# A minibinder on the helices of an HPt domain

The starting design is a helical minibinder of 76 residues that lays its second helix across the target, an HPt domain-containing protein from Psychrosphaera. All structures and binding changes here come from a computer model's assessment of predicted interfaces, not from measurement.

Target: MKNTFCVDDLIMNFEGLPEVMLIDALESYCSEAQVYITELRSADLETSVRHAHSVKTMSKMVGARFMATICEEFEKTEGSGKVKKEHILAHWPEVKIEIETYVASLKY

Starting design: RRRRRRRRATRVAEIIEELEDDEDEDIDGALDSVSFYITIFRRYIANNGDPSEEIIDALDELEELYERLKELAAKQ

Binder residues F36, Y37, I40, F41 and Y44 cover a largely nonpolar target surface that includes F14, L17, P18, M21, A25 and M61. Helices 1 and 3 touch its edges. Each candidate is compared with the template, the best design so far, which is initially the starting design.

## The nonpolar surface and its borders

The first candidate combines D26L and F36E. Binder D26 hydrogen-bonds to target H53 and forms a salt bridge with K56, while F36 rests against target A25, S28, Y29 and M61. The pair is strongly disfavored by the calculation, and no reliable pose emerges. Burying a charge and losing the salt bridge are both plausible causes.

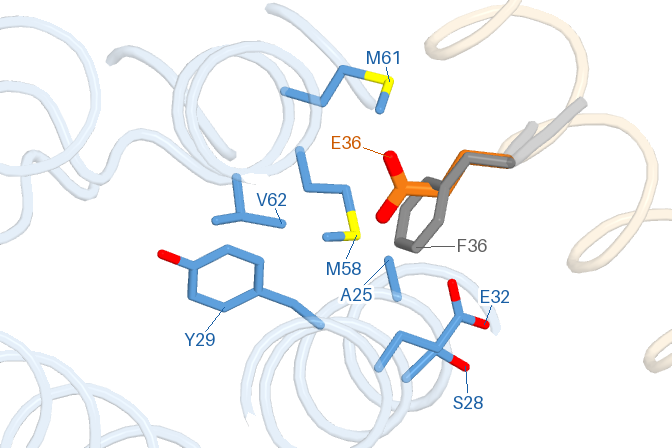
F36E, laid onto the template's pose near target A25, S28, Y29 and M61, with the old side chain gray, the new one orange and target residues blue. These views use one predicted model apiece and draw its polar contacts as dashes; the text goes by what most predictions agree on, which may be fewer bonds.

I55Q changes a helix 3 residue that touches target P18. This candidate ranks far lower, and the model cannot place it with confidence. A polar amide probably suits the nonpolar proline ring poorly.

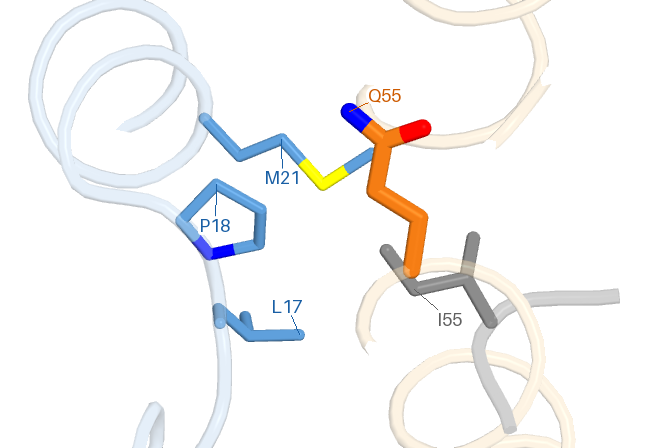
I55Q beside target L17, P18 and M21.

Y44F removes the hydroxyl from a ring lying against target P18, V20 and M21. The result is a poorer predicted binder. F44 keeps those partners, while small shifts elsewhere cost binder D26 its hydrogen bond to target H53. The contacts do not show why the hydroxyl matters.

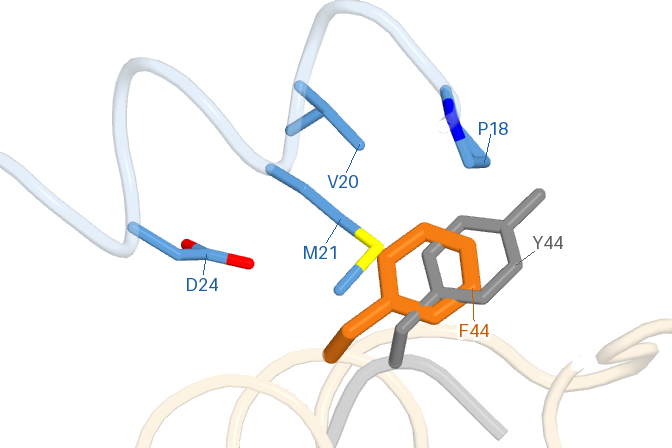
Y44F with target P18, V20, M21 and D24.

## The polar rim

R11A shortens a helix 1 side chain that reaches target M12 and N13. It ranks worse. Alanine touches only target E15, suggesting that this position needs more reach.

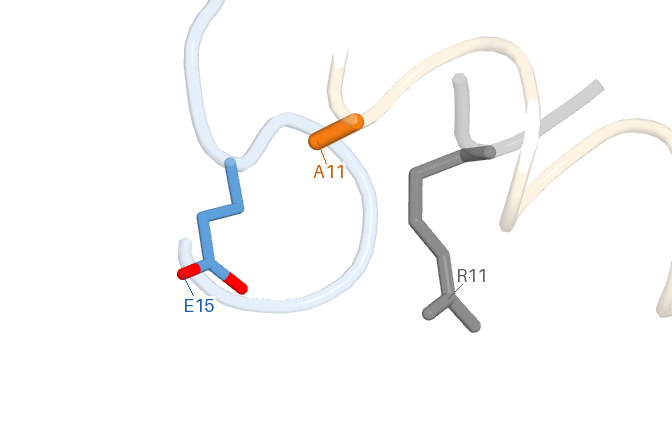
R11A near target E15, with the old binder laid onto the new pose.

G29A and R43E come together. The backbone of binder G29 hydrogen-bonds to target H53, and R43 forms a salt bridge with target D24 and a hydrogen bond with S28. The candidate is a much poorer predicted binder, with no dependable pose. E43 could repel target D24, although neither mutation is isolated.

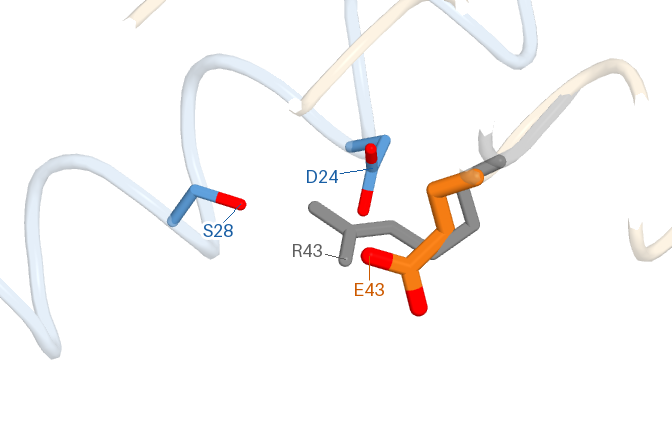
R43E beside target D24 and S28.

G29E gives a side chain to that same glycine, whose backbone bonds to target H53. The calculation favors it, and it becomes the template. E29 only grazes target H53 and T57, while binder R11 gains contact with target L17 and a hydrogen bond to the N13 backbone. Glutamate may steady helix 2 better than flexible glycine does.

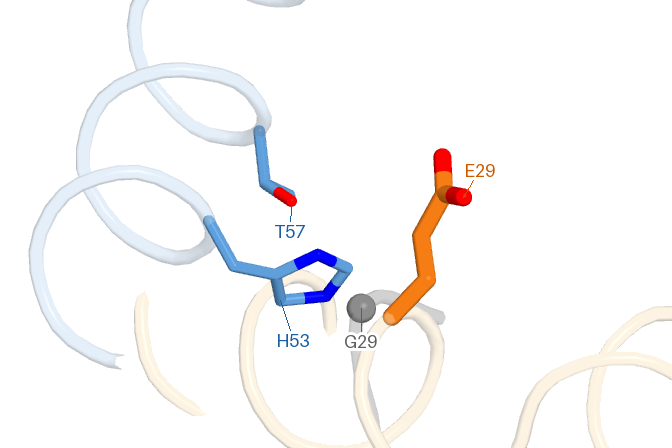
G29E near target H53 and T57.

R8K alters a binder loop residue with no lasting target contact. The ranking is essentially unchanged, so the template stays. Lysine also makes no lasting contact and preserves the charge.

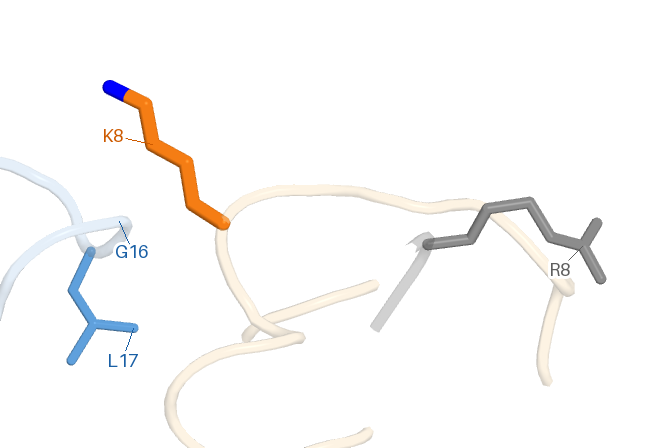
R8K near target G16 and L17, with the old binder laid onto the new pose.

The next candidate pairs E29P with D32E. Binder E29 brushes target H53 and T57, and D32 touches T57 and hydrogen-bonds to S54. It ranks far worse. P29 sits against target H53, and binder E32 keeps T57 but loses S54. Proline may distort the helix, or the longer acid may fit the serine poorly.

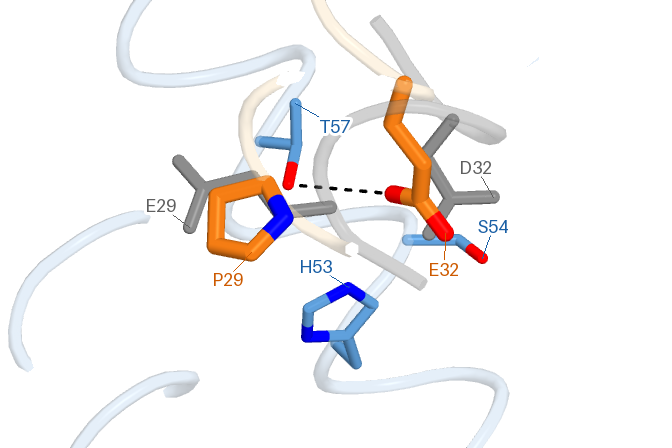
E29P and D32E with target H53, S54 and T57.

## Around the target's M21 and D24

I55N again replaces the isoleucine that meets target P18. This mutation is heavily disfavored by the calculation. Asparagine leaves P18 and only skims M21. As with glutamine, the likely cost is polarity at a nonpolar spot.

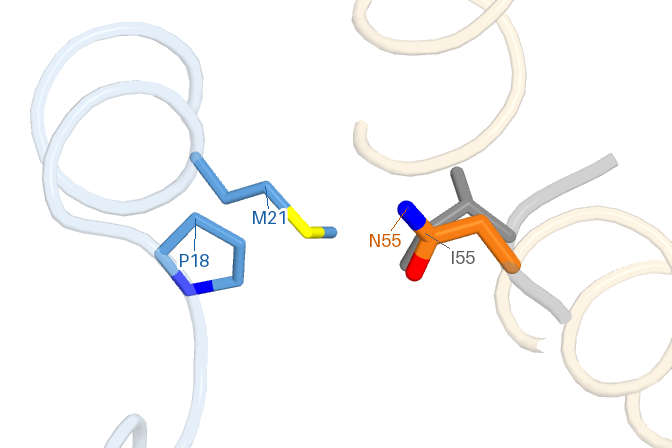
I55N beside target P18 and M21.

N47S shortens a binder residue that hydrogen-bonds to target D24. It ranks lower. Serine makes no consistent target contact, probably because it cannot reach the carboxylate.

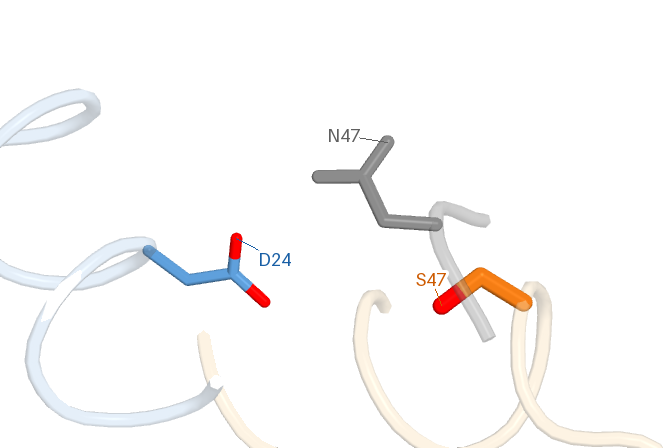
N47S near target D24.

R43K exchanges one positive side chain for another. In this template, R43 touches target D24, forms a salt bridge with E27, and hydrogen-bonds to S28 and S31. The lysine version is a poorer predicted binder. It pairs with D24 instead and loses both serines, suggesting that arginine's broad guanidinium group serves several partners better than a single amine.

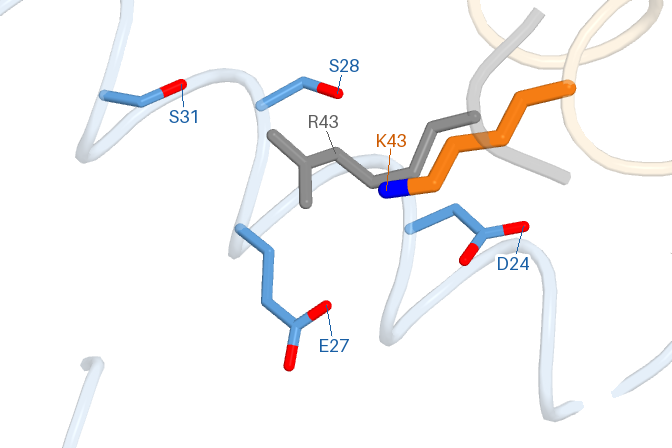
R43K among target D24, E27, S28 and S31.

I40E puts an acid where isoleucine nestles among target F14, M21, D24 and A25. The candidate ranks far lower. The pose shifts, and E40 hydrogen-bonds to target S28 while lying near the like charge of D24. Repulsion and lost nonpolar packing probably both contribute.

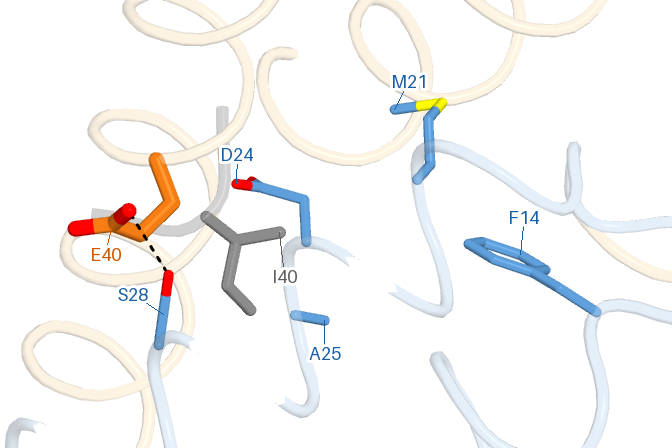
I40E with target F14, M21, D24, A25 and S28.

I55F brings an aromatic ring to the position touching target P18. It ranks about level with the template and is not kept. Phenylalanine contacts both P18 and M21. Taken with the two amides, this suggests that nonpolar character matters more here than exact shape.

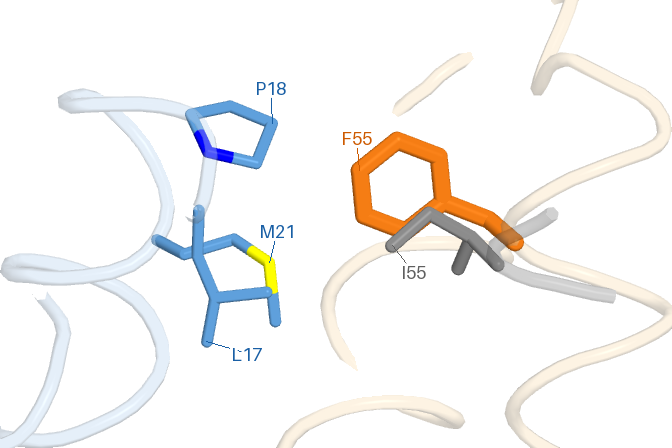
I55F beside target L17, P18 and M21.

## The entry to helix 1

A9N and T10P change the last loop residue and the start of binder helix 1, neither of which has a persistent target contact. This candidate is a better predicted binder and becomes the template, retaining G29E. N9 hydrogen-bonds to the backbone of target G16, while P10 stays clear of the target. The new bond may help, as may proline's rigidity at a helix start, but their effects cannot be separated.

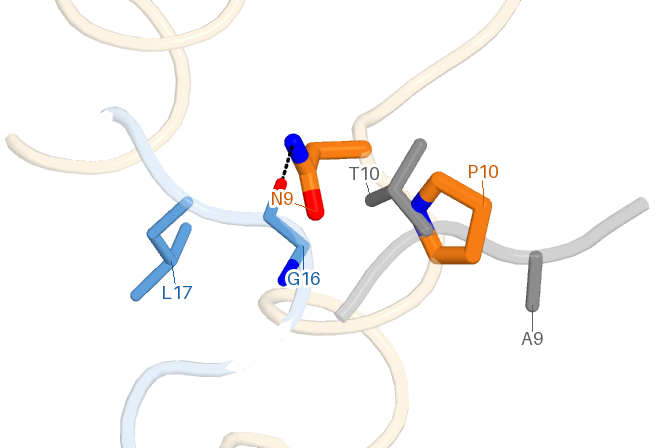
A9N and T10P near target G16 and L17, with the old binder laid onto the new pose.

## Along helix 2

R43K returns on this template, where arginine still engages target D24, E27, S28 and S31. Again it ranks worse. Lysine keeps the E27 salt bridge this time but not the serine hydrogen bonds. Their loss in both cases suggests that charge alone is insufficient.

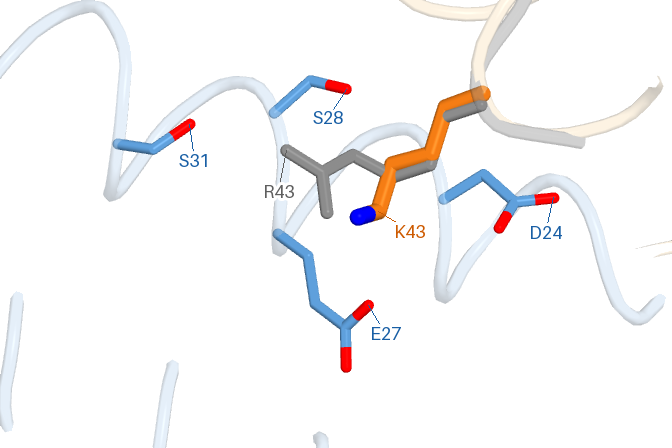
R43K with target D24, E27, S28 and S31.

F36L replaces a ring now contacting target S28, Y29, M58, M61 and V62. The calculation shows no clear preference, and the template keeps F36. Leucine retains target S28, M58 and M61, gives up Y29 and V62, and reaches E32. A sizable aliphatic side chain apparently suffices.

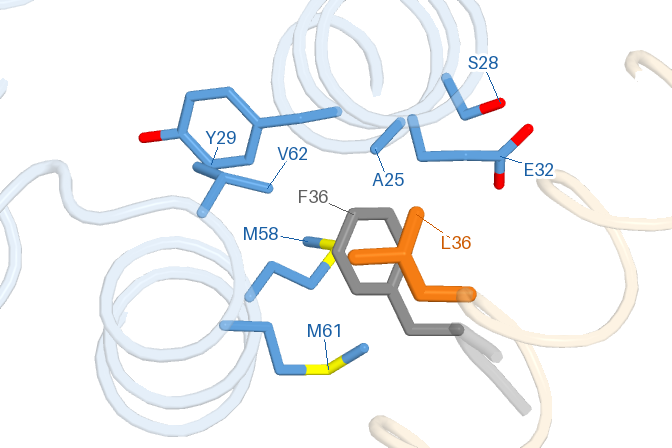
F36L among target S28, Y29, E32, M58, M61 and V62.

D28S and S33L alter two binder residues with only glancing contacts, D28 with target H53 and S33 with target T57 and M61. Together they are disfavored by the calculation. Binder S28 hydrogen-bonds to H53 and L33 leans on T57, so the new contacts do not explain the drop.

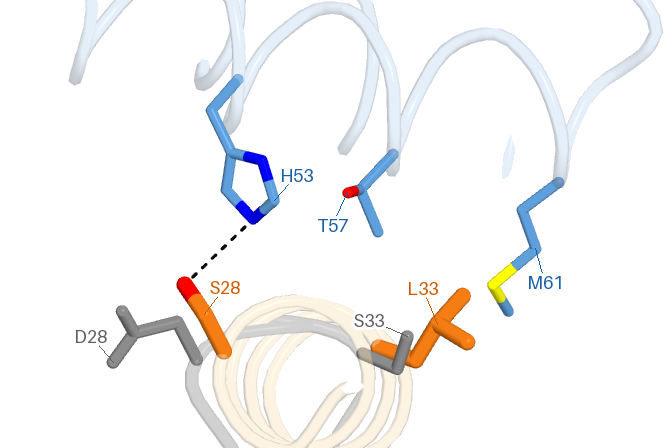
D28S and S33L near target H53, T57 and M61.

N47L replaces the amide bonded to target D24 with a nonpolar group of similar size. It ranks far worse. Leucine hardly meets D24 and cannot hydrogen-bond to it. With the serine result, this points to a need for a donor of sufficient reach.

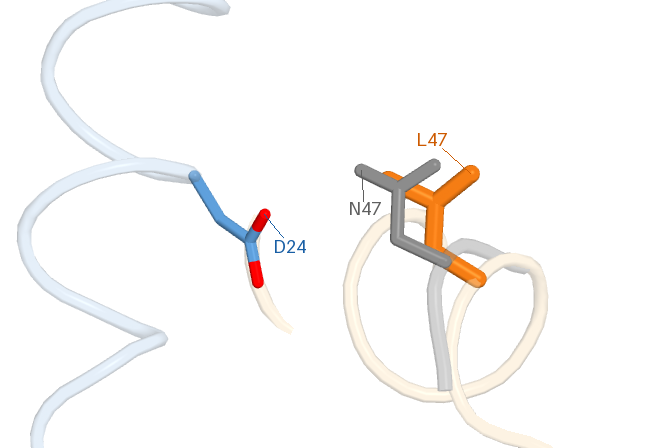
N47L near target D24.

## The whole interface

The best design carries A9N, T10P and G29E. It is a far better predicted binder than the start, and its interface is modelled with confidence. Here binder E29 hydrogen-bonds to target T57.

Final design: RRRRRRRRNPRVAEIIEELEDDEDEDIDEALDSVSFYITIFRRYIANNGDPSEEIIDALDELEELYERLKELAAKQ

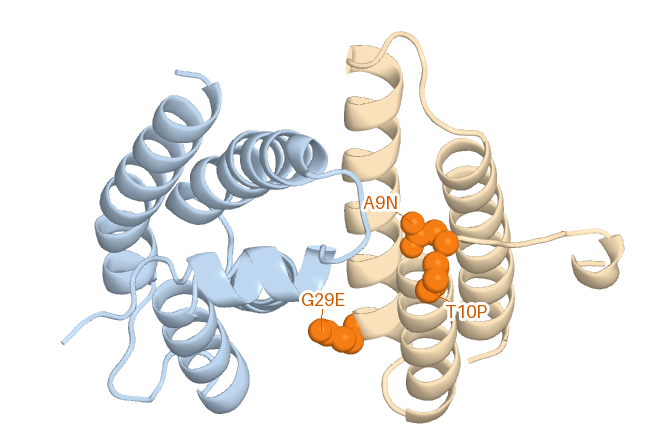
The final complex, with the target pale blue, the binder pale orange and side chains that differ from the start as orange spheres.

The predictions favor a nonpolar center with well-matched polar groups around it. Binder I40 suits the patch around target F14, M21 and A25, flanked by Y37 and F41, which were never varied. Position 36 accepts phenylalanine or leucine, position 55 accepts isoleucine or phenylalanine, and position 44 prefers tyrosine to phenylalanine.

At the rim, the calculation favors R43 for target E27, S28 and S31, N47 for target D24, and the long R11 near target N13. It also prefers glutamate to glycine at binder position 29, and N9 with P10 as a pair. The changes it advises against are an acid at 40, polar amides at 55, lysine at 43, alanine at 11, and serine or leucine at 47. Acids at 36 and 43, proline at 29 and glutamate at 32 are also suspect, though each appears only alongside another mutation.